Mutating a helical minibinder against a DUF4430 domain

The target was a DUF4430 domain-containing protein from Halobacteriovorax, possibly a single domain of it: MKTLILLLPLFSTHTFAVTLEVVGPCSETAVIEVEYDISDLSQSVGFYSVEMFTAFDIPFLGTDGGMNSIINTPTGKKAIEKISETKMRAHGWCYQVDGFEPAAMTNNYFFPTKTSHLRWVFGYSTFDGDIFTGIGEWTGYCDPTYAVKPAQFCQ

The starting design was a 73-residue minibinder: MDELREILEELEDIEERLRDSGDDSADTKFFRAAITSIIRILRRLLDSGEGYSSSMYALINAARTLIAYVEEE

Predicted complex (target, then binder):
């Protein structure tokens, strides 16, 4: 008896595509995960972010230098979480390439390969201040907002 | 680093306007302190030519949010 082996090729051999992952304020599960063929490594991560958001009809406010909003997230006052009279979190969008946060604005960073993983994540930095001296500290390196799930972003 | 200079100039303009407004509320004082702290860090990074990676890149996100706060109001 000869068994017919069905070969289901998983497309493990993608034509060279960047993976875009968008992670919102309320879950570590990406709300968007898509692939996009980039033909040119000489254009910035910011350039391709705008191109990908446009191509996939992803709502955004921003430029190739960075994003104020993706997927209609709050900006400005509504993106500030007041923790106490001397402490706040400023929430916004930051990016990672291949699990690493680059030391550059998005218009000055370039994909290392055509199969790079781009992750936009809603994250925050924390300010602890002394309002009498005008001295304080910012801490946090885009800490993920989904880890704290603040009520003002997450019902 | 032209984008960082633009952010710094915008933050400096905002801080000057808040300082000159005469608003002594606790919320305004706290907001000014947050802006002043970012300005100091970004000036050091621009003047030195060497980034304090922990300080600079943690603050790009915060700076955009604070600028958008003012531009939306």
């Amino acid at each position: 008896m000869k068994t017919l082996i069905l070969l289901l090729p998983l497309f493990s051999t993608h034509t060279f595509a960047v993976t875009l992952e968008v992670v919102g304020p309320c879950s570590e599960t990406a709300v968007i995960e898509v692939e996009y063929d980039i033909s040119d490594l000489s254009q910035s991560v910011g350039f391709y972010s705008v191109e990908m958001f446009t191509a996939f009809d992803i709502p955004f406010l921003g430029t190739d230098g960075g994003m104020n909003s993706i997927i209609n997230t709050p900006t400005g006052k509504k993106a500030i979480e007041k923790i106490s009279e001397t402490k706040m979190r400023a929430h916004g969008w930051c990016y990672q390439v291949d699990g690493f946060e680059p030391a550059a604005m998005t218009n000055n960073y370039f994909f290392p390969t055509k199969t790079s993983h781009l992750r936009w994540v809603f994250g925050y930095s924390t300010f602890d201040g002394d309002i009498f001296t005008g001295i304080g500290e910012w801490t946090g390196y885009c800490d993920p907002t989904y880890a704290v799930k603040p009520a003002q972003f997450c019902q | 680093m032209d984008e960082l200079r633009e952010i710094l100039e915008e933050l400096e303009d905002i801080e000057e306007r808040l300082r000159d407004s005469g608003d002594d509320s606790a919320d305004t004082k706290f907001f000014r302190a947050a802006i002043t702290s970012i300005i100091r860090i970004l000036r050091r990074l621009l003047d030195s030519g060497e980034g304090y990676s922990s300080s600079m890149y943690a603050l790009i996100n915060a700076a955009r949010t604070l600028i958008a706060y003012v531009e939306e109001e």

The site consisted mainly of strands and loops. Binder helix 2 lay against target M88, F127 and W138, helix 3 ran past target A90, H91 and Y141, and helix 1 reached target M105. All structures and binding effects described here were predicted by computation, and none was measured. Each candidate was compared with its parent, the best design up to that point. Mutations always refer to the binder.

1. S37A in helix 2, together with E72A in the terminal loop, left predicted affinity about the same. S37 had only grazed target F127 and W138, as did alanine, and E72 gave up faint contact with target T75 and G76. The parent stayed.

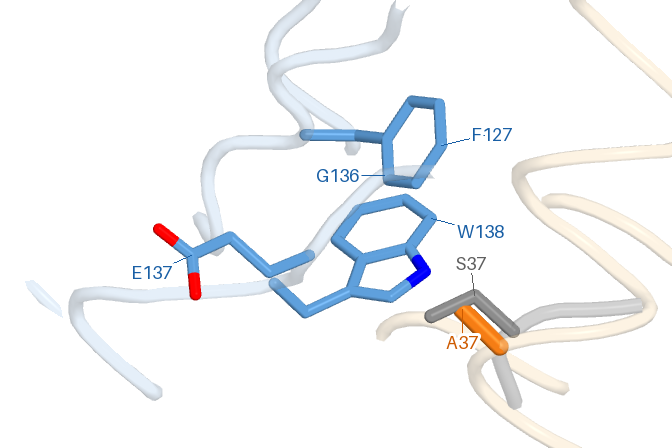
S37A beside target F127, G136, E137 and W138, with the old side chain gray, the new one orange and target residues blue. The close-ups each come from a single predicted structure, whose polar contacts are dashed; the text counts only contacts that most of the models share.

2. R64S and A68M, both in helix 3, were computed to be neutral and were not kept. Serine lost the arginine's hydrogen bond to the backbone of target G65, while methionine added packing on target N68 and T75. The effects may have cancelled, or both may have been small.

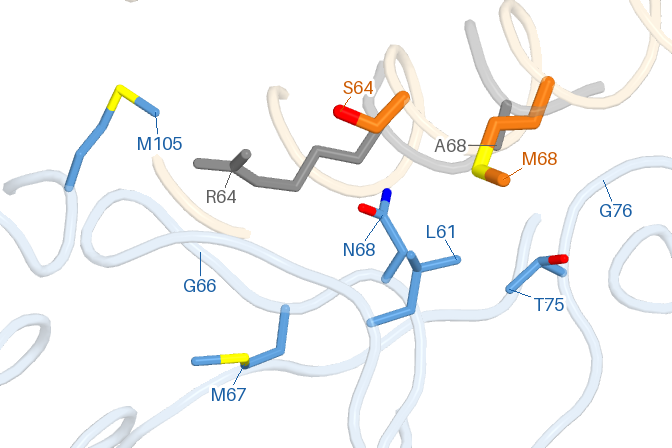
R64S and A68M with target G65's neighbors G66, M67 and N68, and target T75 and G76.

3. With F30W and I38T in helix 2, predicted affinity fell. Tryptophan kept the phenylalanine's contacts, including target M88 and F127, and added a hydrogen bond to the backbone of target E85. Threonine traded packing on target W138 for a hydrogen bond, and binder A34 stopped packing on that ring. The new polar contacts apparently did not repay the lost nonpolar ones, and both mutations were dropped.

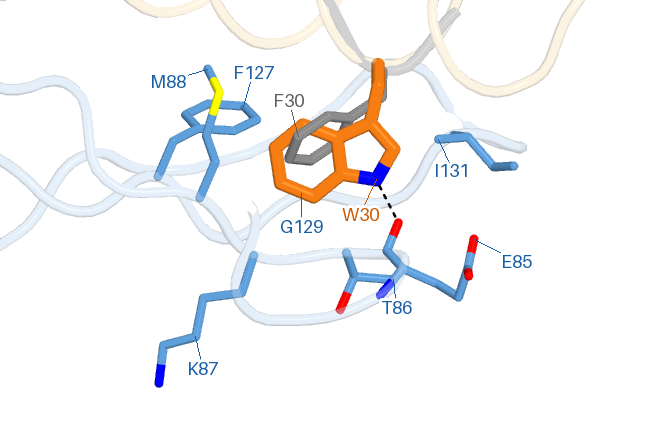
F30W among target E85, T86, K87, M88, F127 and I131.

4. I7T in helix 1 and D27K in helix 2 made no appreciable predicted difference, so the parent stood. I7 had hardly reached target M105. D27 had formed a salt bridge with target K82, whereas lysine found no lasting partner, which suggested that this ion pair was dispensable.

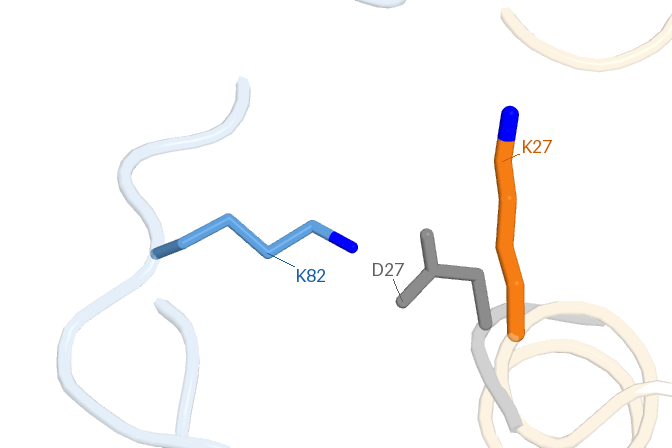
D27K near target K82.

5. L4G in helix 1 and A34I in helix 2 brought a large predicted loss and were discarded. A34 had nestled against target F127 and W138, with its backbone hydrogen-bonded to W138, while L4 only brushed target M105. The candidate could not be placed reliably on the target. Isoleucine may have been too bulky for so close an approach, although glycine could also have destabilized helix 1.

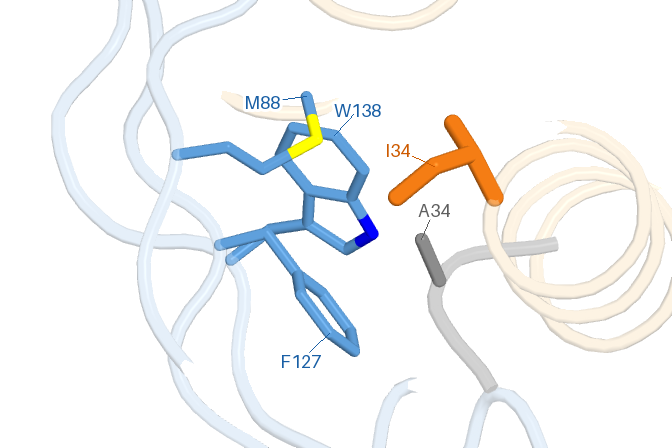
A34I beside target M88, F127 and W138.

6. F30L in helix 2, with A62I and Y69W in helix 3, was computed to be favorable. Alanine 62 had packed on target W138 alone, and isoleucine also reached target S125 and Y141, plausibly filling spare room. Leucine kept target T86, M88 and F127 but released K87 and I131; tryptophan kept target G76 and K77 but released I80. No mutation was tested alone, and all three entered the new parent.

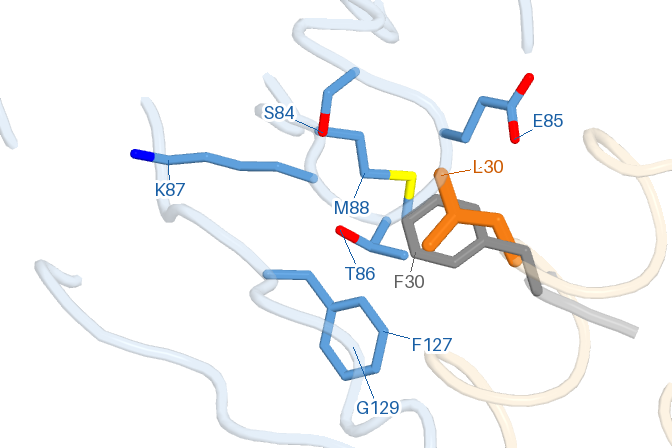
F30L with target T86, K87, M88 and F127.

7. For S37G and I41A in helix 2, predicted affinity held level. In this parent S37 packed on target F127 and hydrogen-bonded to the backbone of target G136, and I41 packed on target W138. These interactions disappeared, but new packing of binder A34 on target M88, and of binder M56 on target A104 and M105, may have compensated. Neither mutation was retained.

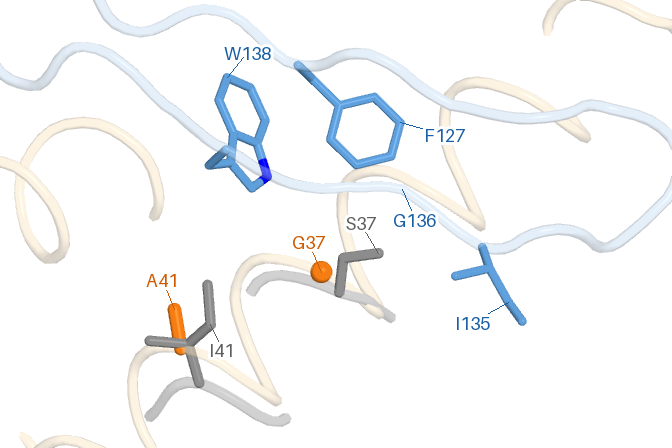
S37G and I41A near target F127, I135, G136 and W138.

8. L30F, F31L and A34K, all in helix 2, were expected to reduce affinity sharply and were rejected. No trustworthy binding arrangement emerged. Phenylalanine 30 had been tolerated at the start and F31 had no stable target contact, so suspicion fell on the long, charged lysine wedged against target F127 and W138. As in candidate 5, position 34 had been enlarged, though again not in isolation.

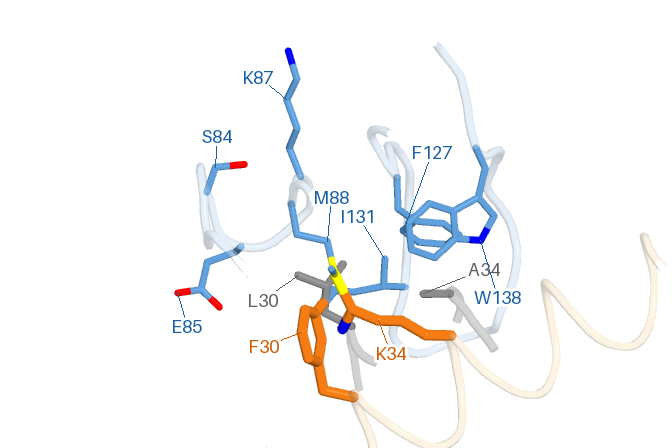
L30F and A34K with target M88, F127, I131 and W138.

9. R40K in helix 2 and M56I in helix 3 gave neither a predicted gain nor a loss. Lysine abandoned the arginine's packing on target I135, while isoleucine settled on target A103 and A104, where methionine had scarcely touched A103. This exchange of loop contacts left the parent in place.

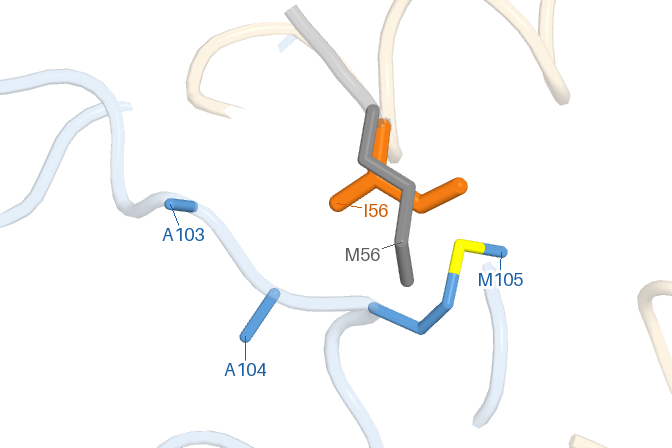
M56I beside target A103, A104 and M105.

10. With A33M and S37T in helix 2, predicted affinity rose. Methionine kept the alanine's contacts with target F127 and G134 and reached G129 and I131 in place of I135. Threonine preserved the hydrogen bond to the backbone of target G136 and extended its packing from F127 to G136 and W138. Fuller coverage of this largely nonpolar patch was the likely benefit, and the pair joined the parent.

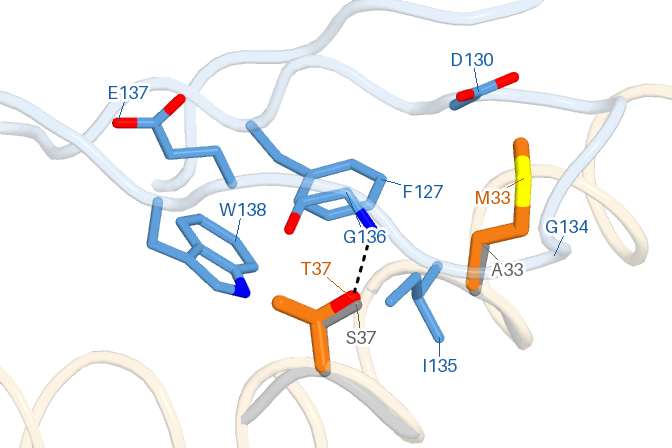
A33M and S37T against target F127, G134, I135, G136 and W138.

11. M33A and T37G in helix 2, plus S53N in the following loop, produced a predicted loss. Alanine retained only target F127, and glycine lost both the threonine's packing and its hydrogen bond. Position 53 skimmed target A103 either way. The result supported the joint value of M33 and T37, which stayed in the parent.

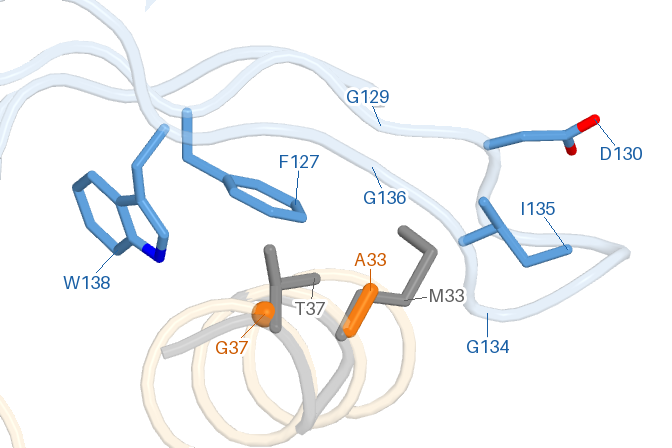
M33A and T37G with target F127, G129, G134, G136 and W138.

12. S55A and R64Q in helix 3 were computed to be unfavorable and were set aside. The local contacts explained little: position 55 still packed on target Y141, and R64 had only lightly touched target G65, G66 and M105. Elsewhere, binder I41 left target W138 and binder I62 left target Y141, hinting at a shift in seating.

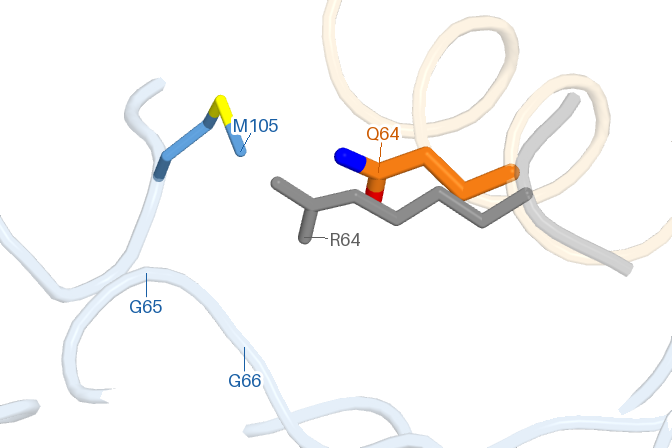
R64Q near target G65, G66 and M105.

13. A26E in helix 2 and A68E in helix 3 left predicted affinity essentially unchanged. Both alanines had been marginal to the interface. E26 formed a salt bridge with target K82 but lay near the like charge of target E85, and E68 hydrogen-bonded to target N68 and the G76 backbone. Polar groups give up water to make such bonds, which may explain the lack of benefit. The parent was kept.

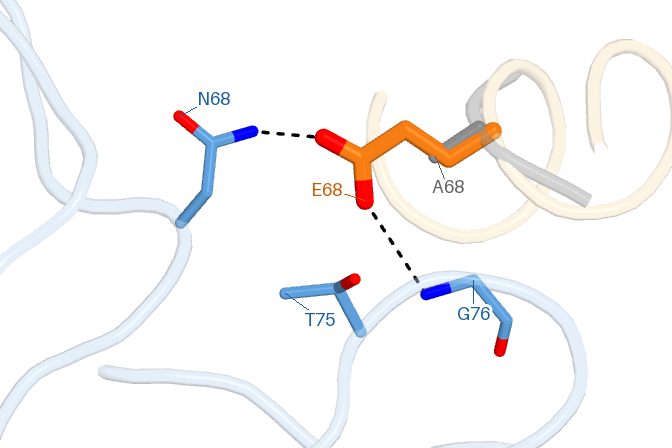
A68E with target N68, T75 and G76.

14. No predicted change followed E3F in helix 1 and S54N in helix 3, and neither was adopted. Phenylalanine packed on target M105, which glutamate had only grazed in this parent, while asparagine lost the serine's faint contact with target E101 to A103. Both positions appeared peripheral.

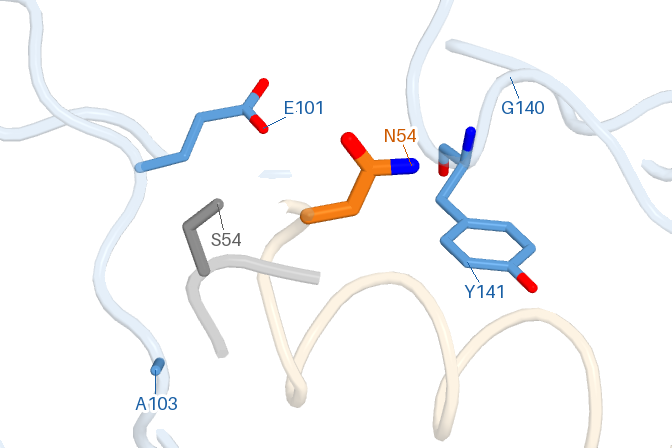
S54N near target E101, A103 and Y141.

15. F31W in helix 2 and I62F in helix 3 were expected to reduce affinity. Tryptophan added target K77 to the existing contact with I80. Phenylalanine left the isoleucine's partners, target W138 and Y141, for the strands at A90 to G92 and G123 to S125, and binder I41 also came off W138. The ring may have been too large to preserve the fit, and the parent stood.

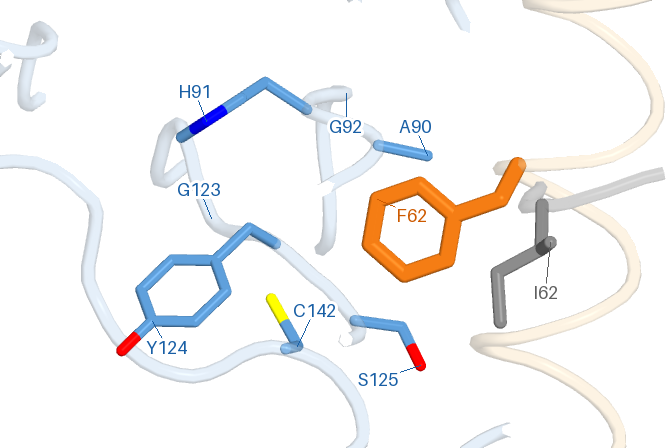
I62F against target A90, H91, G92, G123, Y124 and S125.

16. Predicted affinity fell with Y57A and L66F in helix 3, so neither was carried forward. Tyrosine had packed on target G66, Y95 and M105, whereas alanine merely brushed P102 and A104. Phenylalanine added target I80 and M88 to the leucine's contact with W138, but binder I41 and I62 lost W138 and Y141, respectively. A gap at 57 or crowding at 66 could have been responsible.

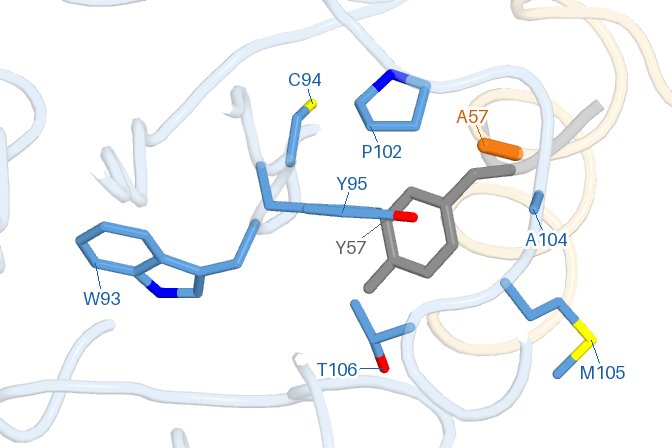
Y57A with target Y95, P102, A104 and M105.

17. E3Q in helix 1 and E72L in the terminal loop were computed to be about neutral. Glutamine firmed up weak contacts by packing on target M105 and hydrogen-bonding to N107, while leucine lost the glutamate's packing on target K77. The binder's ends again seemed tolerant, and the parent was unchanged.

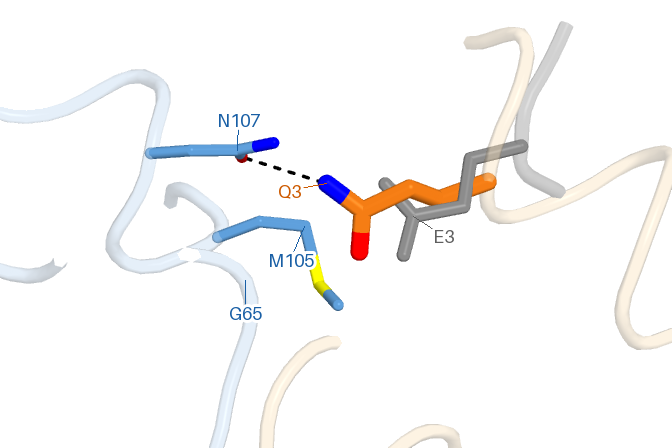
E3Q beside target G65, M105 and N107.

18. M33P in helix 2, R64F in helix 3 and E72N in the terminal loop gave a predicted loss and were dropped. Proline kept target F127 and G134 and picked up I135, but lost G129 and I131. Lacking a backbone NH, it may also have strained the helix. F64 and N72 hardly touched the target, the latter having left target K77.

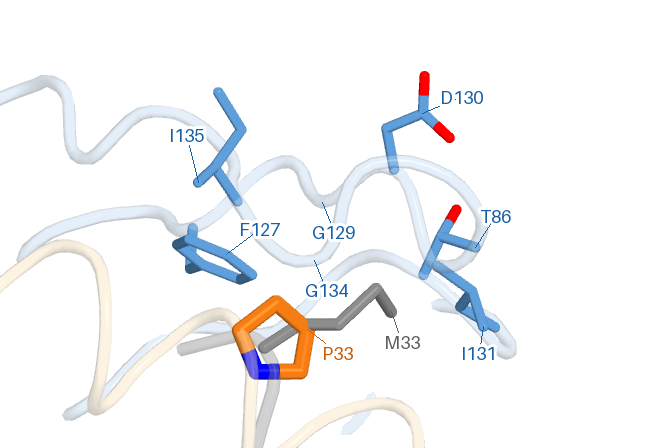
M33P with target F127, G129, I131, G134 and I135.

19. D27N in helix 2 and Y57I in helix 3 were expected to enhance affinity. Asparagine replaced the salt bridge to target K82 with a hydrogen bond. Isoleucine left target G66 and Y95, kept M105 and added A103 and A104, perhaps fitting that nonpolar loop better. Binder A34 also gained target M88 and binder L59 gained target W138, although binder N61 lost its hydrogen bond to the target W93 backbone. Both mutations were kept, with their separate contributions unresolved.

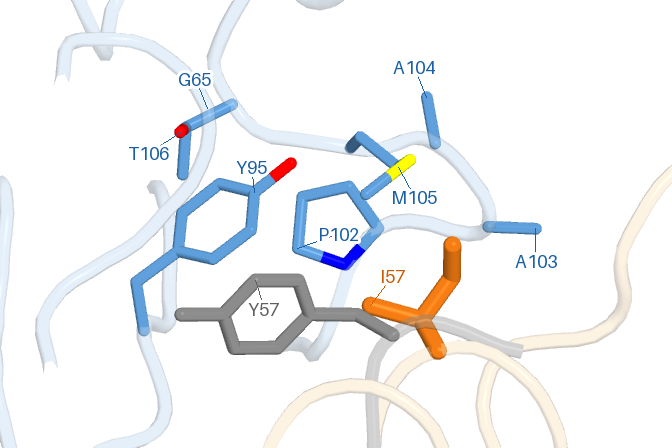
Y57I with target Y95, A103, A104 and M105.

Candidate 19 was the best design overall, with a large predicted gain over the start and a confidently modelled interface. It carried D27N, F30L, A33M, S37T, Y57I, A62I and Y69W.

Final sequence: MDELREILEELEDIEERLRDSGDDSANTKLFRMAITTIIRILRRLLDSGEGYSSSMIALINIARTLIAWVEEE

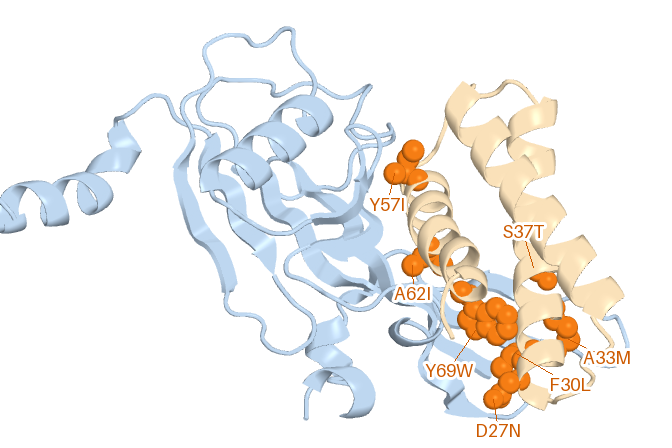
The final complex, with the target pale blue, the binder pale orange and side chains that differ from the start shown as orange spheres.

The predictions favored close, mostly nonpolar packing around target F127 and W138. On binder helix 2, that meant leucine at 30, methionine at 33, a small alanine at 34, threonine at 37 to combine packing with a hydrogen bond to target G136, and isoleucine at 38. On helix 3, they favored aliphatic side chains: isoleucine at 57 against target A103 to M105, and L59, I62 and L66 around target W138. W69 covered target G76, K77 and I80, and a neutral amide at 27 sufficed for target K82.

Extra salt bridges and hydrogen bonds at the rim brought no predicted gain. Because mutations came in groups, the warnings were inferences: the predictions argued most strongly against enlarging position 34, and also against aromatic rings at 62 or 66, a polar residue at 38, proline at 33, and trimming 33 and 37 together or 57 to alanine.